# Nanobody designs against cell division protein SepF

Target, SepF: MFGKKRKETKPKTLLTSFDLMQTKTVLSSDELLDLCDVILGGRALLANFERIPVAEANRMLAFLSGAVYALNGQVHQTGPHTFLFAGEKEYLDGTLKQYIEDVK

Starting nanobody, numbered sequentially along its chain: QVQLVESGGGLVQVGGSLRLSCVVSGSVSKFDAIGWYRQAPGKRREMVADIGAFGLTDYAGSVKGRFTISRDNAKKTSYLQMNNVKPEDTGVYYCRLEGSDDYWGQGTQVTVSS

In silico complex, binder last:
Amino acid sequence: MFGKKRKETKPKTLLTSFDLMQTKTVLSSDELLDLCDVILGGRALLANFERIPVAEANRMLAFLSGAVYALNGQVHQTGPHTFLFAGEKEYLDGTLKQYIEDVK
Amino acid sequence: QVQLVESGGGLVQVGGSLRLSCVVSGSVSKFDAIGWYRQAPGKRREMVADIGAFGLTDYAGSVKGRFTISRDNAKKTSYLQMNNVKPEDTGVYYCRLEGSDDYWGQGTQVTVSS
């Protein structure tokens, strides 16, 4: 008798970097420091910049990339206006790297 | 110290093509955007194209579809490919490095002749 495959629910203490990733559609450059705080707080940030002017987006990307650099992290473009920001520690469990490969 | 040096300007016929280069030297943030601006005689300097470190581009409406901006981060160089040029494209073309301290090149003359 085949039952439906049950979805696994992870315990709170075993959350991966991907589980903790914050997704944000950026609406204003005023959000810059709040976005930076996500990265500094040890969460991956997946940010989309399609809603703001390109010049504003490029300035924000420069700032956030500097923060990621200070954490020995990596910035990856995952879509035309979408970028993943994370510090070194957030890459250790491999779940962000798997996500980056999956969205190719 | 930061220097920007434009090259590739000159005389080009209407409908023709020209490629400008901007080489950046000195101690600069690799995350800064590079822009191209132009100034025609008697007019204000205007933005032509802009490109961020991750390749996001913006164009003035008057050049969209005719000009292409690119950059090679390893060579610290931006390129402006100008196709199907028009008389109104005549002017001095400047590159700019954006960041906490704005830096400008000395400019290269582009003259479109019929």

None of these binders was made or assayed; all structures and binding effects are predictions.

## 1. Positions 50, 56 and 58

The binder changes are D to A at position 50, L to R at 56 and D to E at 58. D50 grazes target A55 and N58, and D58 rests on target V54. L56 contacts target L61, H81 and F83, and its backbone hydrogen-bonds to target N58.

With these changes, the predicted hold on SepF loosens sharply, so the starting nanobody remains the working design. No reliable pose emerges. Arginine may suit the largely nonpolar site of L56 poorly.

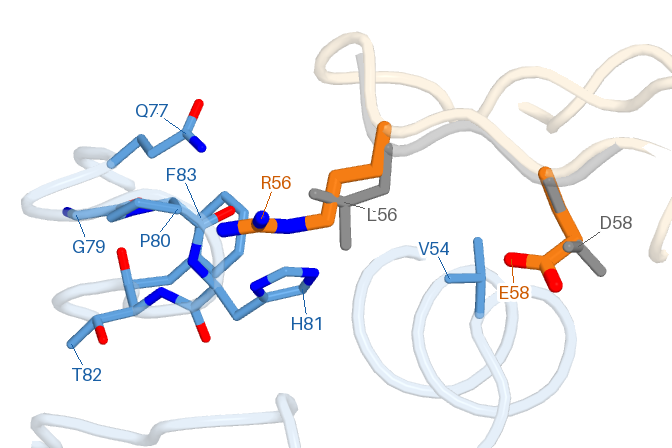
L to R at 56 and D to E at 58, overlaid on the earlier pose near target V54, H81 and F83, with old side chains gray, new ones orange and target residues blue. In every panel, a dashed line is a polar contact in that particular model; the text follows the consensus of the predictions, so the two can differ.

## 2. Positions 33 and 56

A to V at position 33, which brushes target N58, accompanies L to V at 56, beside target F83.

The pair is predicted to render the binder far less potent at binding and is dropped. Its placement is uncertain, but the shorter valine may not reach the surface that leucine covers.

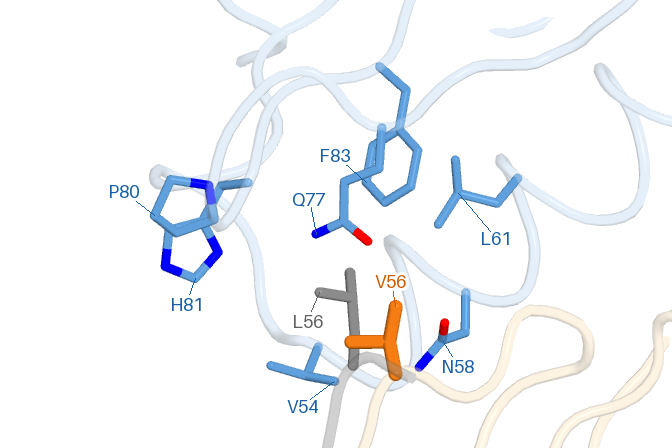
L to V at 56, near target L61, H81 and F83.

## 3. Positions 33 and 50

This design changes A to P at position 33 and D to E at 50. Both original residues skim target N58, and D50 also skims target A55.

Edited this way, the binder is expected to bind more strongly, and it becomes the working design. P33 packs against target N58, E50 remains in marginal contact, and binder E98 gains a salt bridge to target R59. Proline may also steady the CDR1 loop, although neither change is tested alone.

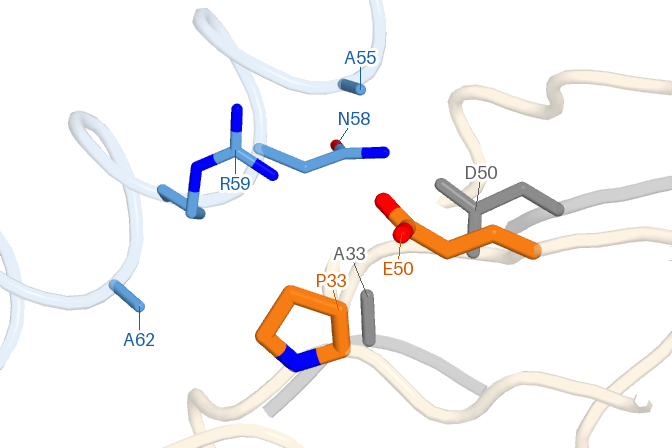
A to P at 33 and D to E at 50, near target A55, N58 and R59.

## 4. Positions 33, 56 and 58

The changes are P to E at position 33, L to V at 56 and D to R at 58. The outgoing residues lie against target N58, F83 and V54, respectively.

With them, the modelled hold weakens greatly, and the working design stands. No dependable pose is found. Valine at 56 is again a suspect, though the new charges could also be responsible.

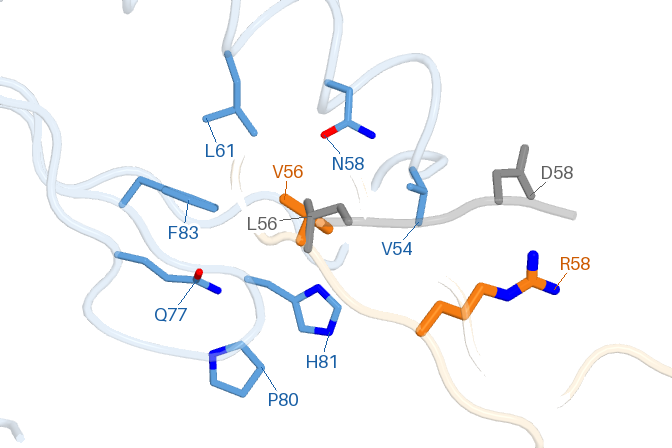
L to V at 56 and D to R at 58, near target V54, N58 and F83.

## 5. Positions 32, 33 and 52

D to N at position 32 joins P to A at 33 and G to S at 52. D32 grazes target A62, while P33 packs against target N58 and G52 just reaches it.

These changes leave the binder far less potent in predicted binding, with no clear pose, and are discarded. Alanine at 33 supports a pose in the starting nanobody, which suggests that the other changes contribute.

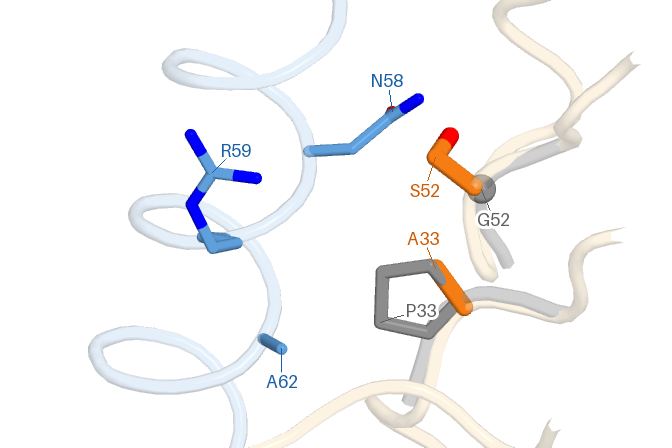
P to A at 33 and G to S at 52, overlaid on the earlier pose near target N58, R59 and A62.

## 6. Positions 32, 50 and 58

This design combines D to N at position 32, E to F at 50 and D to T at 58. D32 brushes target A62, E50 brushes target A55 and N58, and D58 contacts target V54.

So edited, the binder is expected to bind much more weakly and is set aside. It cannot be placed reliably. A bulky ring at 50 may crowd the target helix.

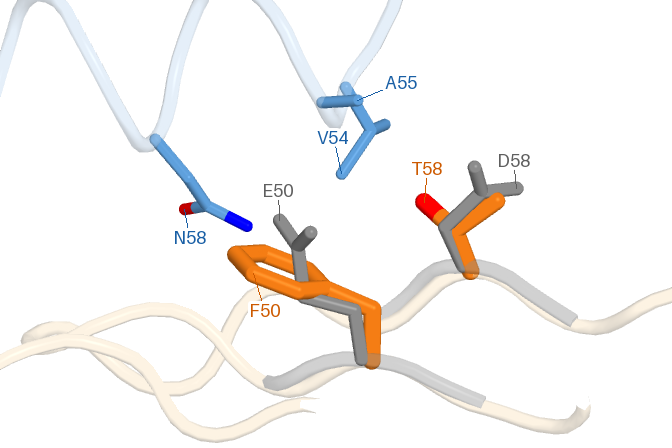
E to F at 50 and D to T at 58, overlaid on the earlier pose near target V54, A55 and N58.

## 7. Positions 51 and 52

I to T at position 51 and G to Q at 52 replace residues that only skim target N58.

With both, the computed hold loosens drastically, and neither is kept. No convincing pose results. As in design 5, adding a side chain at 52 may crowd the interface or distort CDR2.

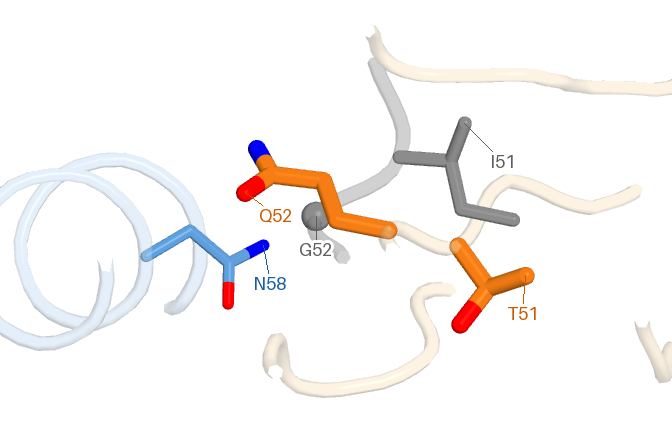
I to T at 51 and G to Q at 52, near target N58.

## 8. Positions 54, 58 and 98

The changes are F to Y at position 54, D to T at 58 and E to S at 98. F54 sits against target L61, V75 and F83, D58 meets target V54, and E98 forms a salt bridge with target R59.

Together they are predicted to render the binder more potent at binding, giving a new working design. Y54 keeps the ring contacts and hydrogen-bonds to target S65, while T58 still meets V54. S98 scarcely reaches target R59, which now lies near the like-charged binder R96. The hydrogen bond and an uncharged neighbor for V54 plausibly outweigh the lost salt bridge.

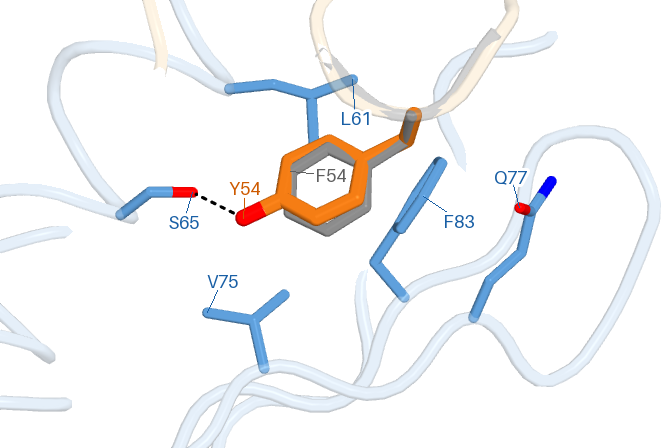
F to Y at 54, near target L61, S65, V75 and F83.

## 9. Positions 57 and 101

T to D at position 57 comes with D to G at 101. T57 grazes target V54, and D101 makes no consistent contact.

With these changes the binder is expected to bind more strongly, and both carry forward. Neither position gains a contact, so there is no direct explanation. Binder S98 now hydrogen-bonds to target R59, perhaps because glycine lets CDR3 adjust.

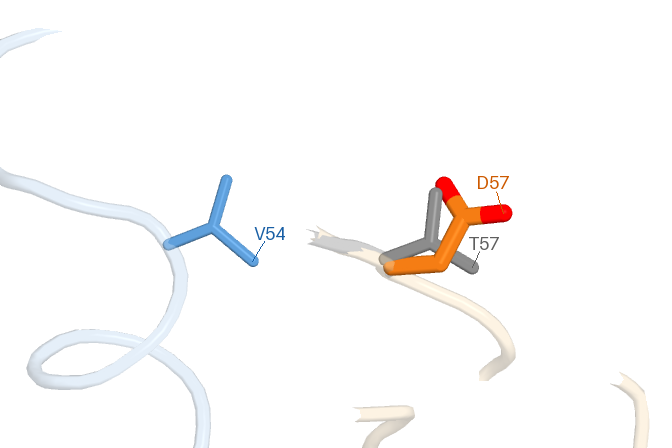
T to D at 57, near target V54.

## 10. Positions 31 and 50

This design changes F to N at position 31 and E to Q at 50. F31 covers target A62, S65, G66 and Y69, and E50 forms a salt bridge with target R59 in the working design.

The predicted hold becomes far looser, and the pair is dropped. No trustworthy pose remains, probably because ring packing and a charge pair are removed together.

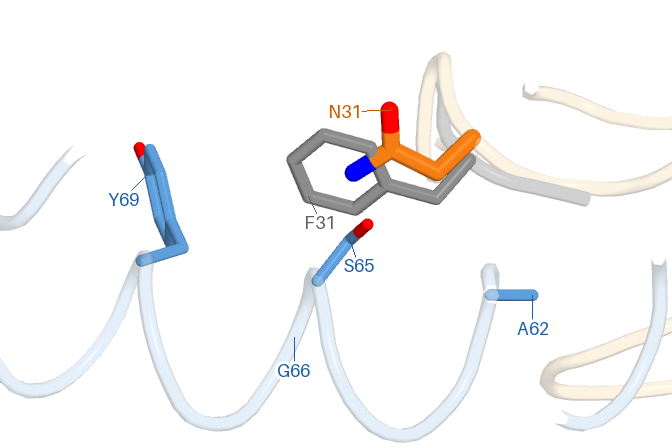
F to N at 31, overlaid on the earlier pose near target A62, S65, G66 and Y69.

## 11. Positions 31 and 32

F to Y at position 31 adds a hydroxyl to the ring on the target helix, and D to W at 32 enlarges a residue that skims target A62.

The changes are predicted to make the binder less potent at binding and are not retained. Y31 keeps target A62 and S65 but loses G66 and Y69, while W32 adds no contact. The hydroxyl or the bulky neighbor may displace the ring.

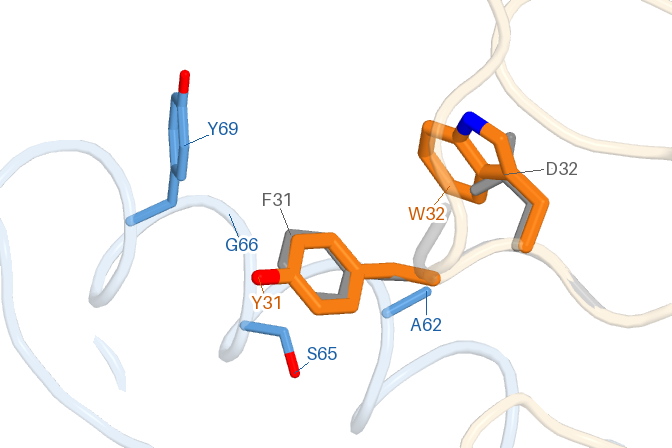
F to Y at 31 and D to W at 32, near target A62, S65, G66 and Y69.

## 12. Positions 54 and 58

Y to F at position 54 and T to D at 58 restore starting residues. Y54 hydrogen-bonds to target S65 alongside its ring contacts, and T58 rests on target V54.

Reverted this way, the binder is expected to bind less strongly, so Y54 and T58 stay. Packing persists at both positions, but the hydrogen bond disappears. This supports a role for the hydroxyl without separating it from the effect at 58.

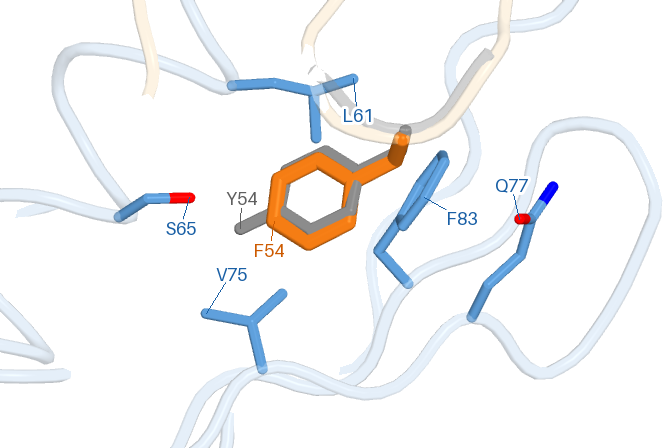
Y to F at 54, near target L61, S65, V75 and F83.

## 13. Positions 54, 56 and 57

The changes are Y to E at position 54, L to Q at 56 and D to L at 57. Y54 contacts target L61, S65, V75 and F83, L56 meets target N58 and F83, and D57 brushes target V54.

With them, the modelled hold slackens severely, and the working design stands. The pose is unresolved. Polar side chains probably cover the hydrophobic patch around F83 poorly.

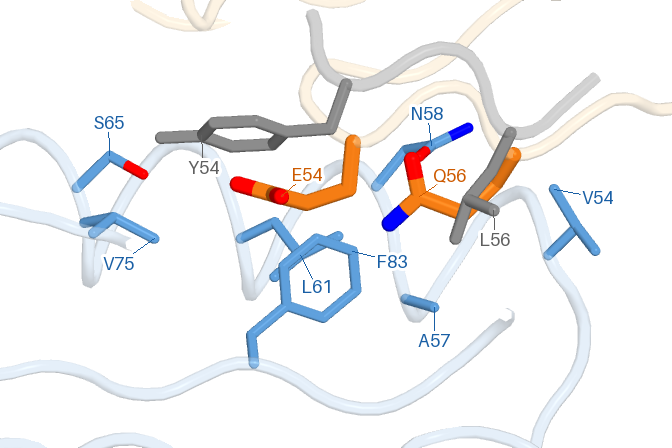
Y to E at 54 and L to Q at 56, overlaid on the earlier pose near target L61, V75 and F83.

## 14. Positions 31 and 50

F to I at position 31 removes the ring spanning target A62, S65, G66 and Y69. E to D at 50 shortens the partner of target R59.

The pair is computed to render the binder less potent at binding and is discarded. I31 reaches only A62 and S65. D50 keeps the salt bridge, packs against target A55 and hydrogen-bonds to target N58, and binder R96 no longer sits near R59. These shifts look favorable, so the lost ring is the likelier cause.

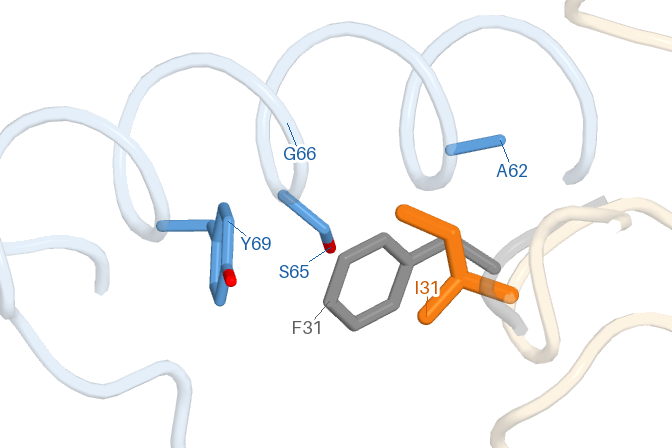
F to I at 31, near target A62, S65, G66 and Y69.

## 15. Positions 31 and 51

F to N at position 31, on the target helix, is paired with I to L at 51, which grazes target N58.

So changed, the binder is expected to bind far less strongly and is not kept. No reliable pose appears even with E50 present, which again suggests a need for F31, although L51 may contribute.

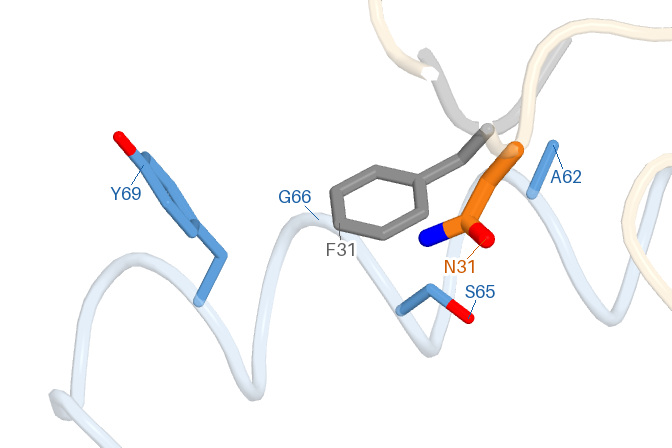
F to N at 31, overlaid on the earlier pose near target A62, S65, G66 and Y69.

## 16. Positions 50, 54 and 57

This design changes E to V at position 50, Y to F at 54 and D to V at 57. E50 pairs with target R59, Y54 hydrogen-bonds to target S65, and D57 skims target V54.

The predicted hold loosens greatly, leaving the working design in place. No clear pose is obtained. Since design 12 keeps a pose with F54, losing the acids, particularly E50, may explain the larger drop.

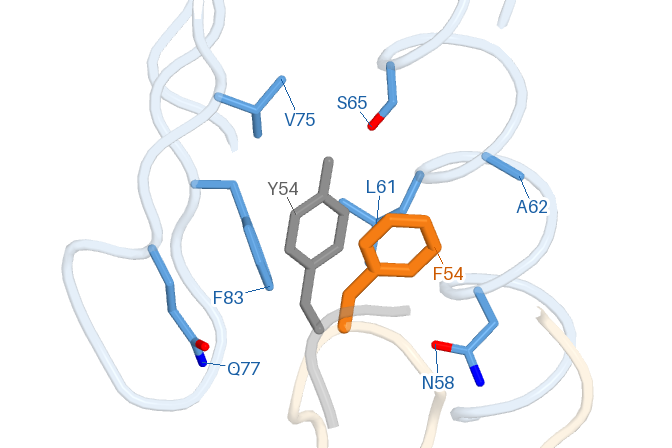
Y to F at 54, near target L61, S65, V75 and F83.

## What SepF wants from a binder

Design 9 is the best overall, with far better predicted binding than the start. It carries the new residues P33, E50, Y54, D57, T58, S98 and G101.

Its sequence: QVQLVESGGGLVQVGGSLRLSCVVSGSVSKFDPIGWYRQAPGKRREMVAEIGAYGLDTYAGSVKGRFTISRDNAKKTSYLQMNNVKPEDTGVYYCRLSGSGDYWGQGTQVTVSS

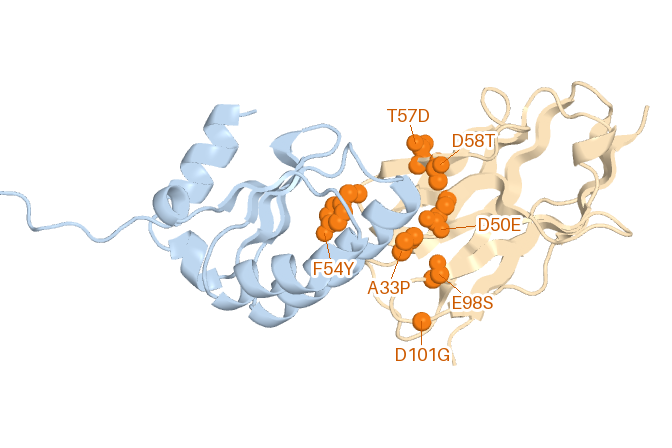
The final complex, with SepF pale blue, the binder pale orange and side chains that differ from the start as orange spheres.

The predictions favor phenylalanine at binder position 31, lying over target A62, S65, G66 and Y69, and tyrosine at 54, covering target L61, V75 and F83 while hydrogen-bonding to S65. Leucine at 56 adds packing against target F83 and a backbone hydrogen bond to target N58. Around these, they favor proline at 33 against target N58, threonine at 58 against target V54, and an acid at 50 with serine at 98 to engage target R59.

Designs fare worse in the predictions when they replace binder F31, G52 or L56, put a charge at 54, or remove the acid at 50. Every design combines changes, so each single-position preference remains an inference.